A minibinder for fluorescence recovery protein, change by change

A phenylalanine juts from a helix near the end of the target, a fluorescence recovery protein from an Acidobacteriota bacterium. Beside it lie a tyrosine and a histidine, then aliphatic side chains and charged loop residues. The binder is a 64-residue helical miniprotein.

Target sequence: MPSLASGPGRGYDAAANLKWSSAEKAIARKAFDQALQRELEAVMTETKKRAAKIQRASDLWDLEHYLTGRRSQIDQQFDYRYSVLIQVFSDLVHGGRLSEQELQGLDEDKLGLIRHYAAFLVADSC

Starting binder: MSKKAKRLLGALFMLIYLFYTYGDEGPDELFSKLFEVVRKKFNNDPEVNKYIERLKEYAEELKQ

The predicted pose of the binder on its target:
């Protein structure tokens, strides 16, 4: 849990303070780009494996299907809009594509949200 | 569950976390009303309703 000073402030006020400073935007961009690079590297590795095993025309269409699906998945997951970036980073941490360490420098409200939402996603056994 | 529903429910999670973490008084009534608005917006979609129940459970855990 984040270490926060007790006070009479409202959670609404804390939500309003989730704006992204210039320093935080730089951290976010670097973390986002690094996670995206890892995902694309995984796709390239799998593509090379599949390409090496092509023996029939249907293997070509299986490869095409794989790439189309991964492109769609990546486009959906890597959404760089500040309004949803907490959710994006939580998903990436939950999926092991990003570590909380790479987000160090974000203010504690953002880090706390990311950490706790990622844990909430793990508990979703559905 | 649609992308719009996932985003709205994720936003509710963030509000629950922040309101209960900062100890705001009386947030239960607010979230009860917000959950009903969300259920109505998505026509009582069972996946949305299940997610809302998980959010209620999470809110109860934070009260301790």
């Amino acid at each position: 849990m984040p270490s926060l000073a007790s006070g009479p402030g409202r959670g609404y006020d804390a939500a309003a303070n989730l704006k992204w400073s210039s320093a935080e935007k730089a951290i976010a961009r670097k973390a986002f780009d690094q996670a995206l690079q890892r995902e694309l590297e995984a796709v390239m590795t799998e593509t090379k494996k599949r390409a090496a095993k092509i023996q029939r025309a249907s293997d070509l269409w299986d490869l095409e299907h794989y790439l189309t699906g991964r492109r769609s998945q990546i486009d959906q997951q890597f959404d760089y809009r500040y309004s949803v970036l907490i959710q994006v980073f939580s998903d990436l941490v939950h999926g092991g594509r990003l570590s909380e360490q790479e987000l160090q420098g974000l203010d504690e409200d953002k880090l706390g949200l990311i950490r706790h939402y990622a844990a909430f996603l793990v508990a979703d056994s559905c | 569950m649609s992308k719009k529903a996932k985003r709205l429910l994720g936003a509710l999670f963030m509000l629950i976390y922040l309101f209960y973490t900062y100890g705001d008084e009386g947030p239960d009534e607010l979230f009860s009303k917000l959950f009903e608005v969300v259920r109505k917006k998505f026509n009582n979609d069972p996946e949305v309703n299940k997610y809302i129940e998980r959010l209620k459970e999470y809110a109860e855990e934070l009260k301790q």

All structures and shifts in binding here come from computation, and no experiment has checked them. The binder's first helix lies across the target's Ile86, Leu113, His116 and Tyr117, while its third gathers around the target's Phe120. Each candidate is compared with the reference, the best design so far. Changes always refer to the binder.

The first candidate is K6S+R54L. Binder Lys6 grazes target Gln87, while Arg54 rests on target Phe120, hydrogen-bonds to its backbone and forms a salt bridge with Asp124. Predicted affinity falls sharply, and no reliable pose emerges. Leucine can make neither polar interaction, a plausible cost, though the changes are not separated.

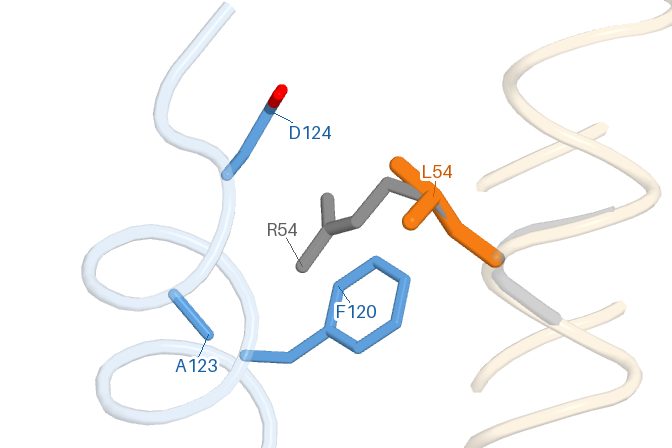
R54L, overlaid on the earlier pose near target Phe120, Ala123 and Asp124, with the old side chain gray, the new one orange and target residues blue. Throughout, dashed lines are the polar contacts of just the one model drawn; the discussion ignores those that don't recur across predictions.

Next comes R7L+D24Q. Binder Arg7 pairs with target Asp79, sits near the like-charged Arg81, and contacts Val84 and Gln87; Asp24 hydrogen-bonds to the backbone of target Gly11. Predicted affinity holds about level, so the reference stays. Leu7 keeps the Val84 packing and the backbone hydrogen bond to Gln87, and Gln24 only brushes the target. Losing the salt bridge may be offset by losing the repulsion.

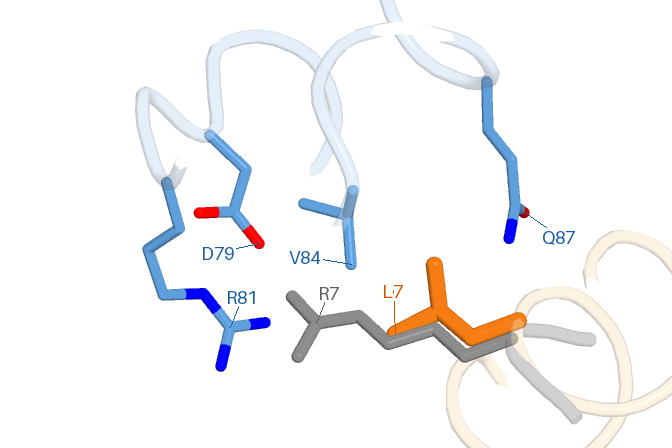
R7L beside target Asp79, Arg81, Val84 and Gln87.

In M14E+Y51F, binder Met14 starts against target Ile86 and Leu113, and Tyr51 hydrogen-bonds to target Tyr117 while leaning on Phe120. The result is a steep fall in predicted affinity, without a dependable pose. Burying a carboxylate among aliphatic side chains is probably costly, though the lost hydroxyl could also contribute.

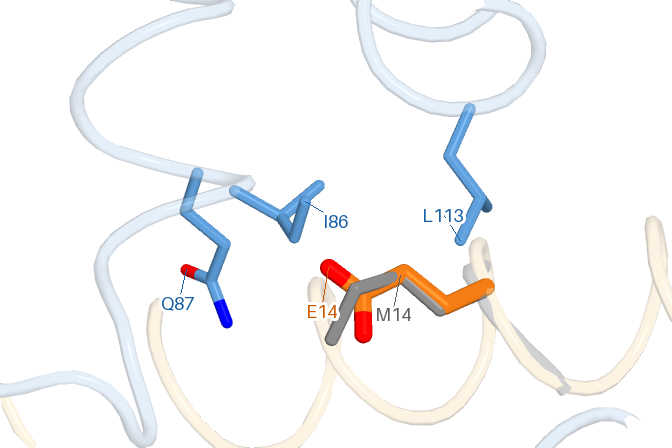
M14E, overlaid on the earlier pose, with target Ile86, Gln87 and Leu113.

M14L+K50R+Y58P alters the same methionine, along with binder Lys50, which skims target Cys126, and Tyr58, which lies on target Phe120. Predicted affinity falls a long way, and the binder cannot be placed with confidence. Proline removes a ring and may disrupt the third helix, so this says little about leucine at 14.

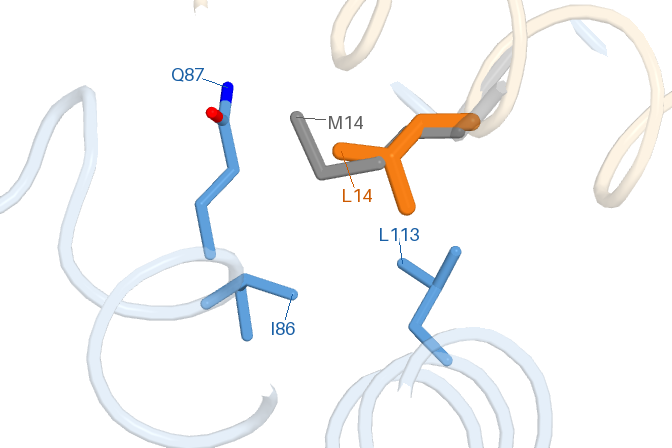
M14L, overlaid on the earlier pose, with target Ile86, Gln87 and Leu113.

K3Q+R7K changes binder Lys3, which sits near target Arg81, and Arg7, the partner of target Asp79. Here predicted affinity falls. Gln3 gains a hydrogen bond to target Gln76. Lys7 keeps both the salt bridge and the repulsion but loses Val84 and Gln87, contacts that leucine preserved and that may matter more than charge.

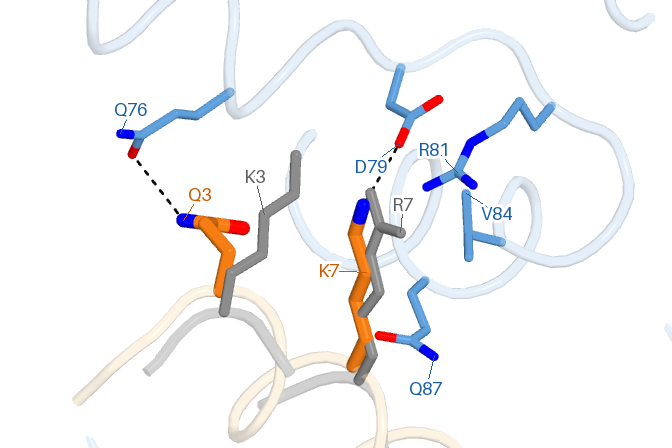
R7K and K3Q with target Gln76, Asp79, Arg81, Val84 and Gln87.

L15K+K33R replaces binder Leu15, in slight contact with target Ala15, and Lys33, which has no lasting target contact. Predicted affinity rises, and this candidate becomes the reference. The pose shifts: Lys15 packs against target Gly11 and Tyr12 and hydrogen-bonds to the Gly11 backbone. Binder Leu8 and Ala11 also reach Tyr12 and Met14 gains target Ala15, while Leu18, Phe19 and Tyr22 give up some packing. Arg33 stays off the interface, making lysine the likelier cause, perhaps because a long chain with a polar tip suits this loop.

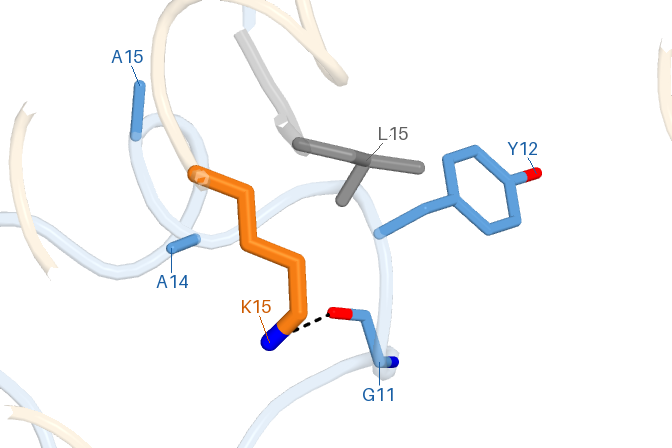
L15K beside target Gly11, Tyr12, Ala14 and Ala15.

R7E+F13L+M14K alters binder Arg7, still paired with target Asp79; Phe13, set against target His116, Tyr117 and Phe120; and Met14, now touching target Ala15, Ile86, Gln87, Leu113 and Tyr117. Predicted affinity falls heavily, leaving no credible pose. An acid near Asp79, a missing ring and a buried charge could each be responsible.

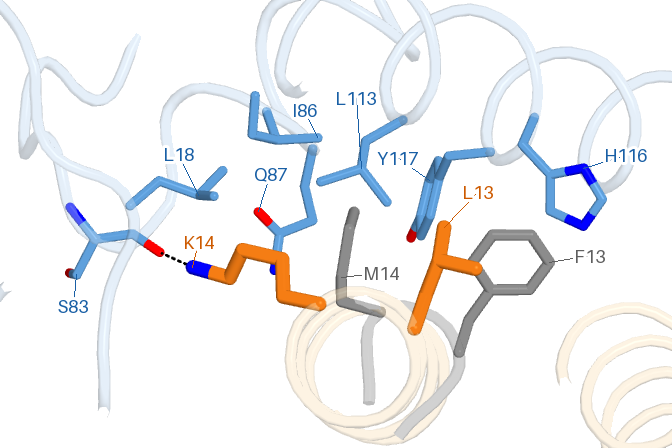
M14K and F13L with target residues including Ile86, Leu113, His116 and Tyr117.

With K3E+R54L, binder Lys3 now starts in a salt bridge with target Asp79, and Arg54 grips target Phe120, Ala123 and Asp124. There is a fall in predicted affinity. Glu3 merely packs on target Gln76, Leu54 keeps packing but loses its polar bonds, and some first-helix contacts slip. Either lost salt bridge could explain it.

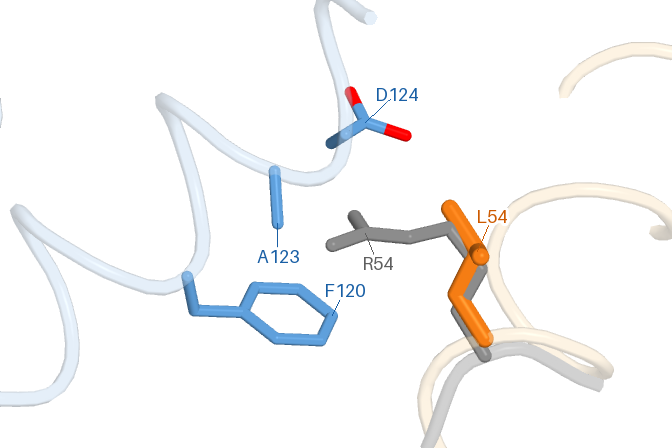
R54L beside target Phe120, Ala123 and Asp124.

F13Y+Y17T+Y51L changes a set of binder rings: Phe13 in the target's aromatic cluster, Tyr17 on target Gly112, Leu113 and His116, and Tyr51 on target Tyr117 and Phe120. Predicted affinity falls steeply, and the pose is uncertain. Threonine and leucine probably cover too little surface, and the added hydroxyl at 13 may not fit.

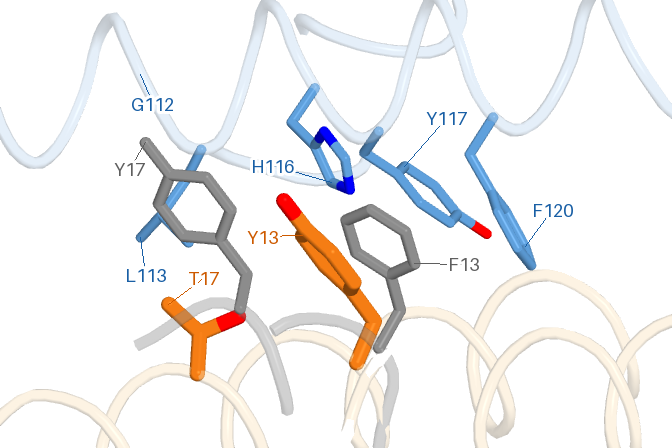
F13Y and Y17T with target Gly112, Leu113, His116, Tyr117 and Phe120.

The next candidate is L12S+K15R+L55Y. Binder Leu12 and Lys15 both contact target Tyr12, with Lys15 also bonded to Gly11, and Leu55 touches target Phe120. A large fall in predicted affinity follows, with no settled pose. Serine gives up hydrophobic surface and tyrosine may crowd Phe120, but no single cause stands out.

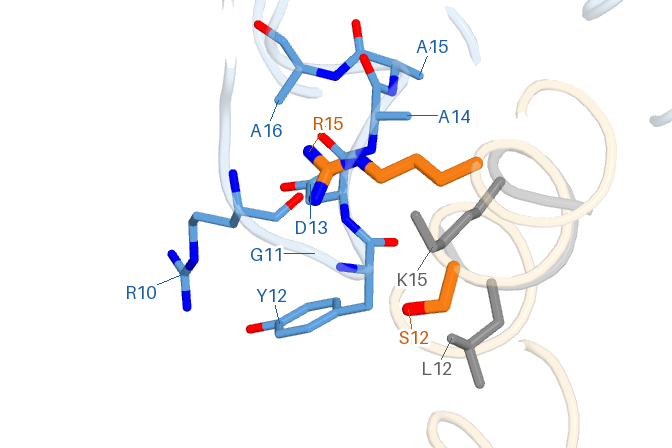
K15R and L12S, overlaid on the earlier pose, along target Arg10 through Ala16.

In D24V+K50H+Y51F, binder Asp24 and Lys50 have no steady partner in the reference, and Tyr51 hydrogen-bonds to target Tyr117. Predicted affinity rises, and all three changes are carried forward. His50 hydrogen-bonds to target Asp124, Phe51 packs against Tyr117 and Phe120, and Val24 stays clear. Binder Lys15 loses its hydrogen bond, and Leu8 and Ala11 leave target Tyr12. The new bond and ring packing may outweigh those losses. Since Y51F is tolerated here, glutamate looks the likelier problem in M14E+Y51F.

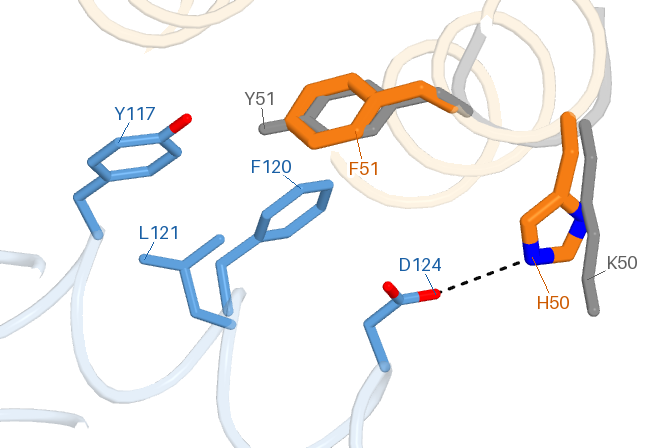
Y51F and K50H with target Tyr117, Phe120, Leu121 and Asp124.

Y22F+R54S takes the hydroxyl from binder Tyr22, which lies against target Asp109, and shortens Arg54, bonded to target Phe120 and Asp124. Against the new reference, predicted affinity falls. Phe22 scarcely reaches Asp109. Ser54 still touches Phe120 and hydrogen-bonds to Asp124, but lacks the salt bridge and backbone bond. As with leucine, arginine's reach and charge may be what is missing.

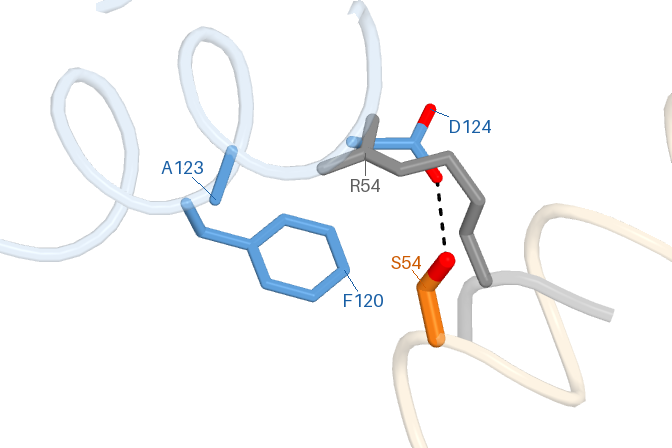
R54S beside target Phe120, Ala123 and Asp124.

F13I+Y58M swaps binder Phe13 and Tyr58, both in contact with target Phe120, for nonaromatic residues. Predicted affinity falls far, and no convincing pose is found. Both replacements are hydrophobic, which suggests that the flat shape of a ring matters at one or both positions.

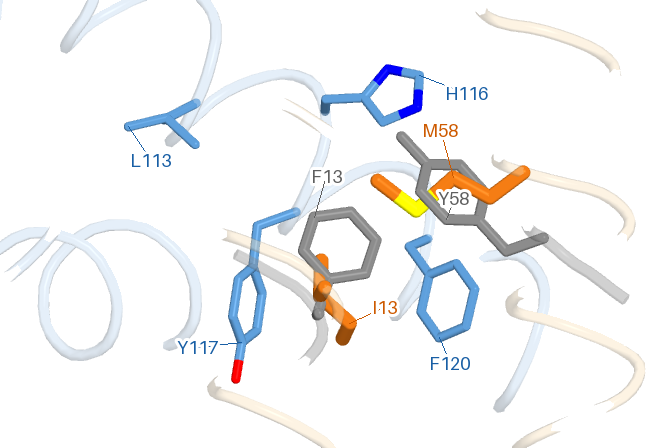
F13I and Y58M with target Leu113, His116, Tyr117 and Phe120.

G10V+Y22I acts on binder Gly10, which just reaches target Gln87 and Tyr117, and on Tyr22, next to target Asp109. The fall in predicted affinity is large. Val10 packs on Gln87 and Tyr117, Ile22 loses contact, and the pose shifts. Binder Lys6 gains a salt bridge with target Asp91, but Arg7 loses its bond to Gln87, Met14 leaves Tyr117 and Leu18 leaves Leu113. Valine may wedge the helix away where glycine lets it sit close.

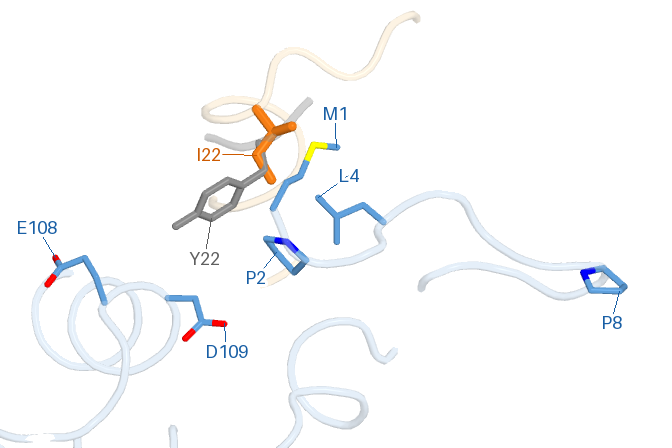
Y22I with target residues including Leu4, Glu108 and Asp109.

M14Q+E25R replaces binder Met14, nestled against target Ile86, Leu113 and their neighbors, and Glu25, which touches target Gly11. Predicted affinity falls. Gln14 retains only Leu113 and Arg25 makes no steady contact, although binder Phe13 gains Leu113. Glutamine is close to methionine in length, so its polar tip is probably a poor match for this patch.

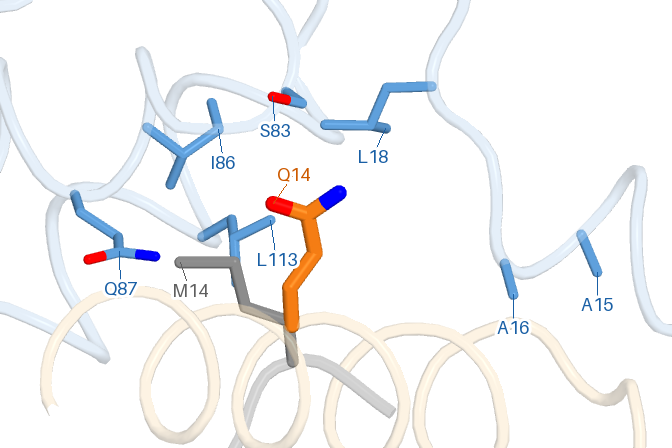
M14Q with target residues including Ala15, Ile86, Gln87 and Leu113.

G10A+Y22A+L55N changes binder Gly10, near target Gln87 and Tyr117, Tyr22 on target Asp109, and Leu55 on target Phe120. Down goes predicted affinity, by a wide margin, with no trustworthy pose. Even a methyl may crowd position 10, but the removed ring and the polar group beside Phe120 are equally plausible causes.

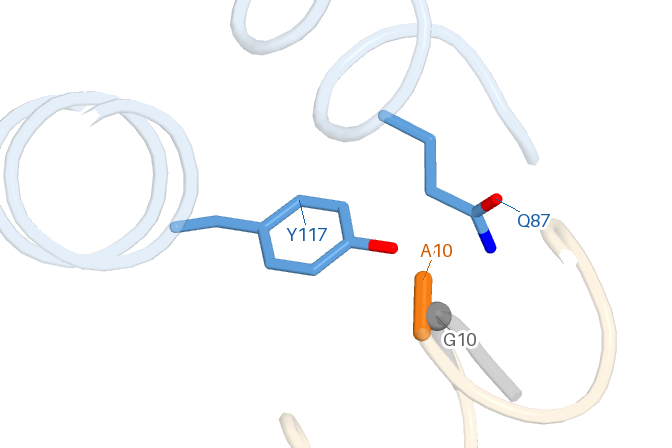
G10A, overlaid on the earlier pose, with target Gln87 and Tyr117.

K6G+V24A trims binder Lys6, which grazes target Gln87 and Tyr117, and Val24, which has no steady partner. Predicted affinity is essentially unchanged, and the reference stands. Gly6 makes the same faint contacts and Ala24 none. Both side chains seem dispensable, pointing to R54L as the likelier liability in the first candidate.

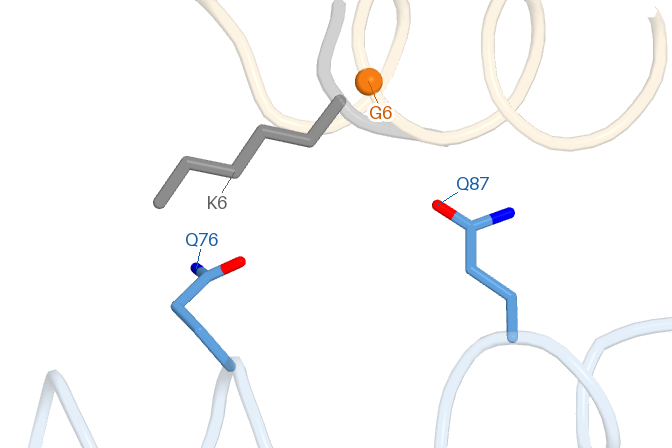
K6G near target Gln76 and Gln87.

K3L+R7Q+E25D changes binder Lys3, now only brushing target Gln76; Arg7, on target Asp79, Val84 and Gln87; and Glu25, on target Gly11. Predicted affinity stays about the same, and the changes are not kept. Leu3 still brushes Gln76, Asp25 grazes target Ala14, and binder Leu8 regains target Tyr12. Gln7 keeps only the backbone bond to Gln87. Like leucine, it sheds attraction and repulsion together, which may roughly cancel.

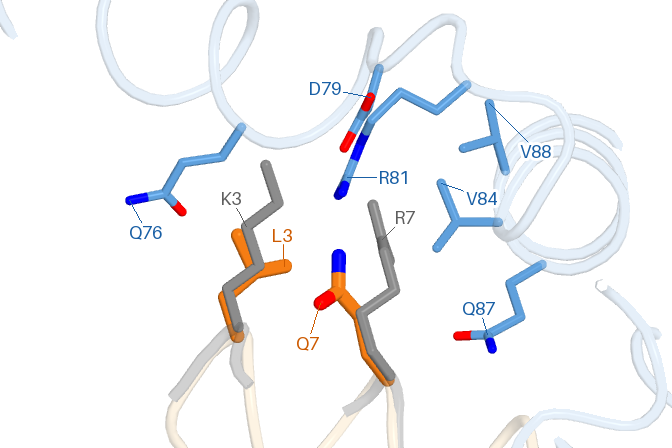
R7Q and K3L with target residues including Gln76, Asp79, Arg81 and Gln87.

The best design overall is L15K+D24V+K33R+K50H+Y51F. Its predicted affinity is far above that of the start, and its modelled interface is confident.

Final binder: MSKKAKRLLGALFMKIYLFYTYGVEGPDELFSRLFEVVRKKFNNDPEVNHFIERLKEYAEELKQ

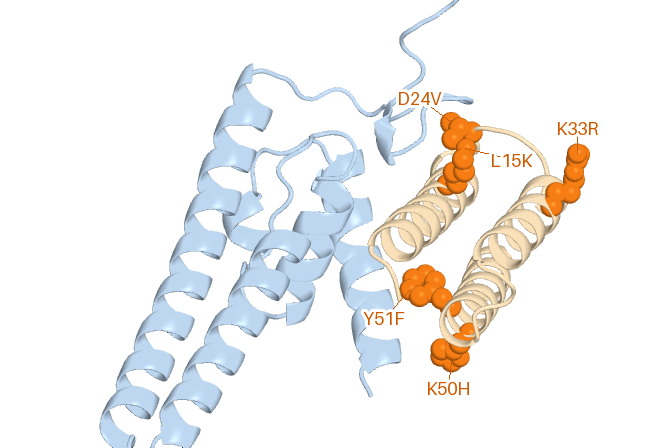
The whole final complex, with the target pale blue, the binder pale orange and side chains that differ from the start as orange spheres.

What the predictions favor is a hydrophobic center with polar edges, although changes always came in groups and individual roles are inferred. The target's His116, Tyr117 and Phe120 call for rings at binder positions 13, 17, 51 and 58, with leucine at 55. Phenylalanine serves at 13 and 51, and tyrosine at 17 and 58. The patch around target Ile86 and Leu113 favors methionine at binder 14, supported by Leu18, while glycine at 10 appears to let the helix approach closely.

At the edges, the predictions favor binder Arg54 and His50 facing target Asp124, Tyr22 beside target Asp109, and Lys15 near target Ala14. Binder positions 6 and 24 are tolerant, and position 7 can do without its charge in designs that keep the backbone bond to target Gln87. They argue against polar or charged residues at 14, added bulk at 10, shorter side chains at 54, proline in the third helix, and trading the central rings for nonaromatic side chains.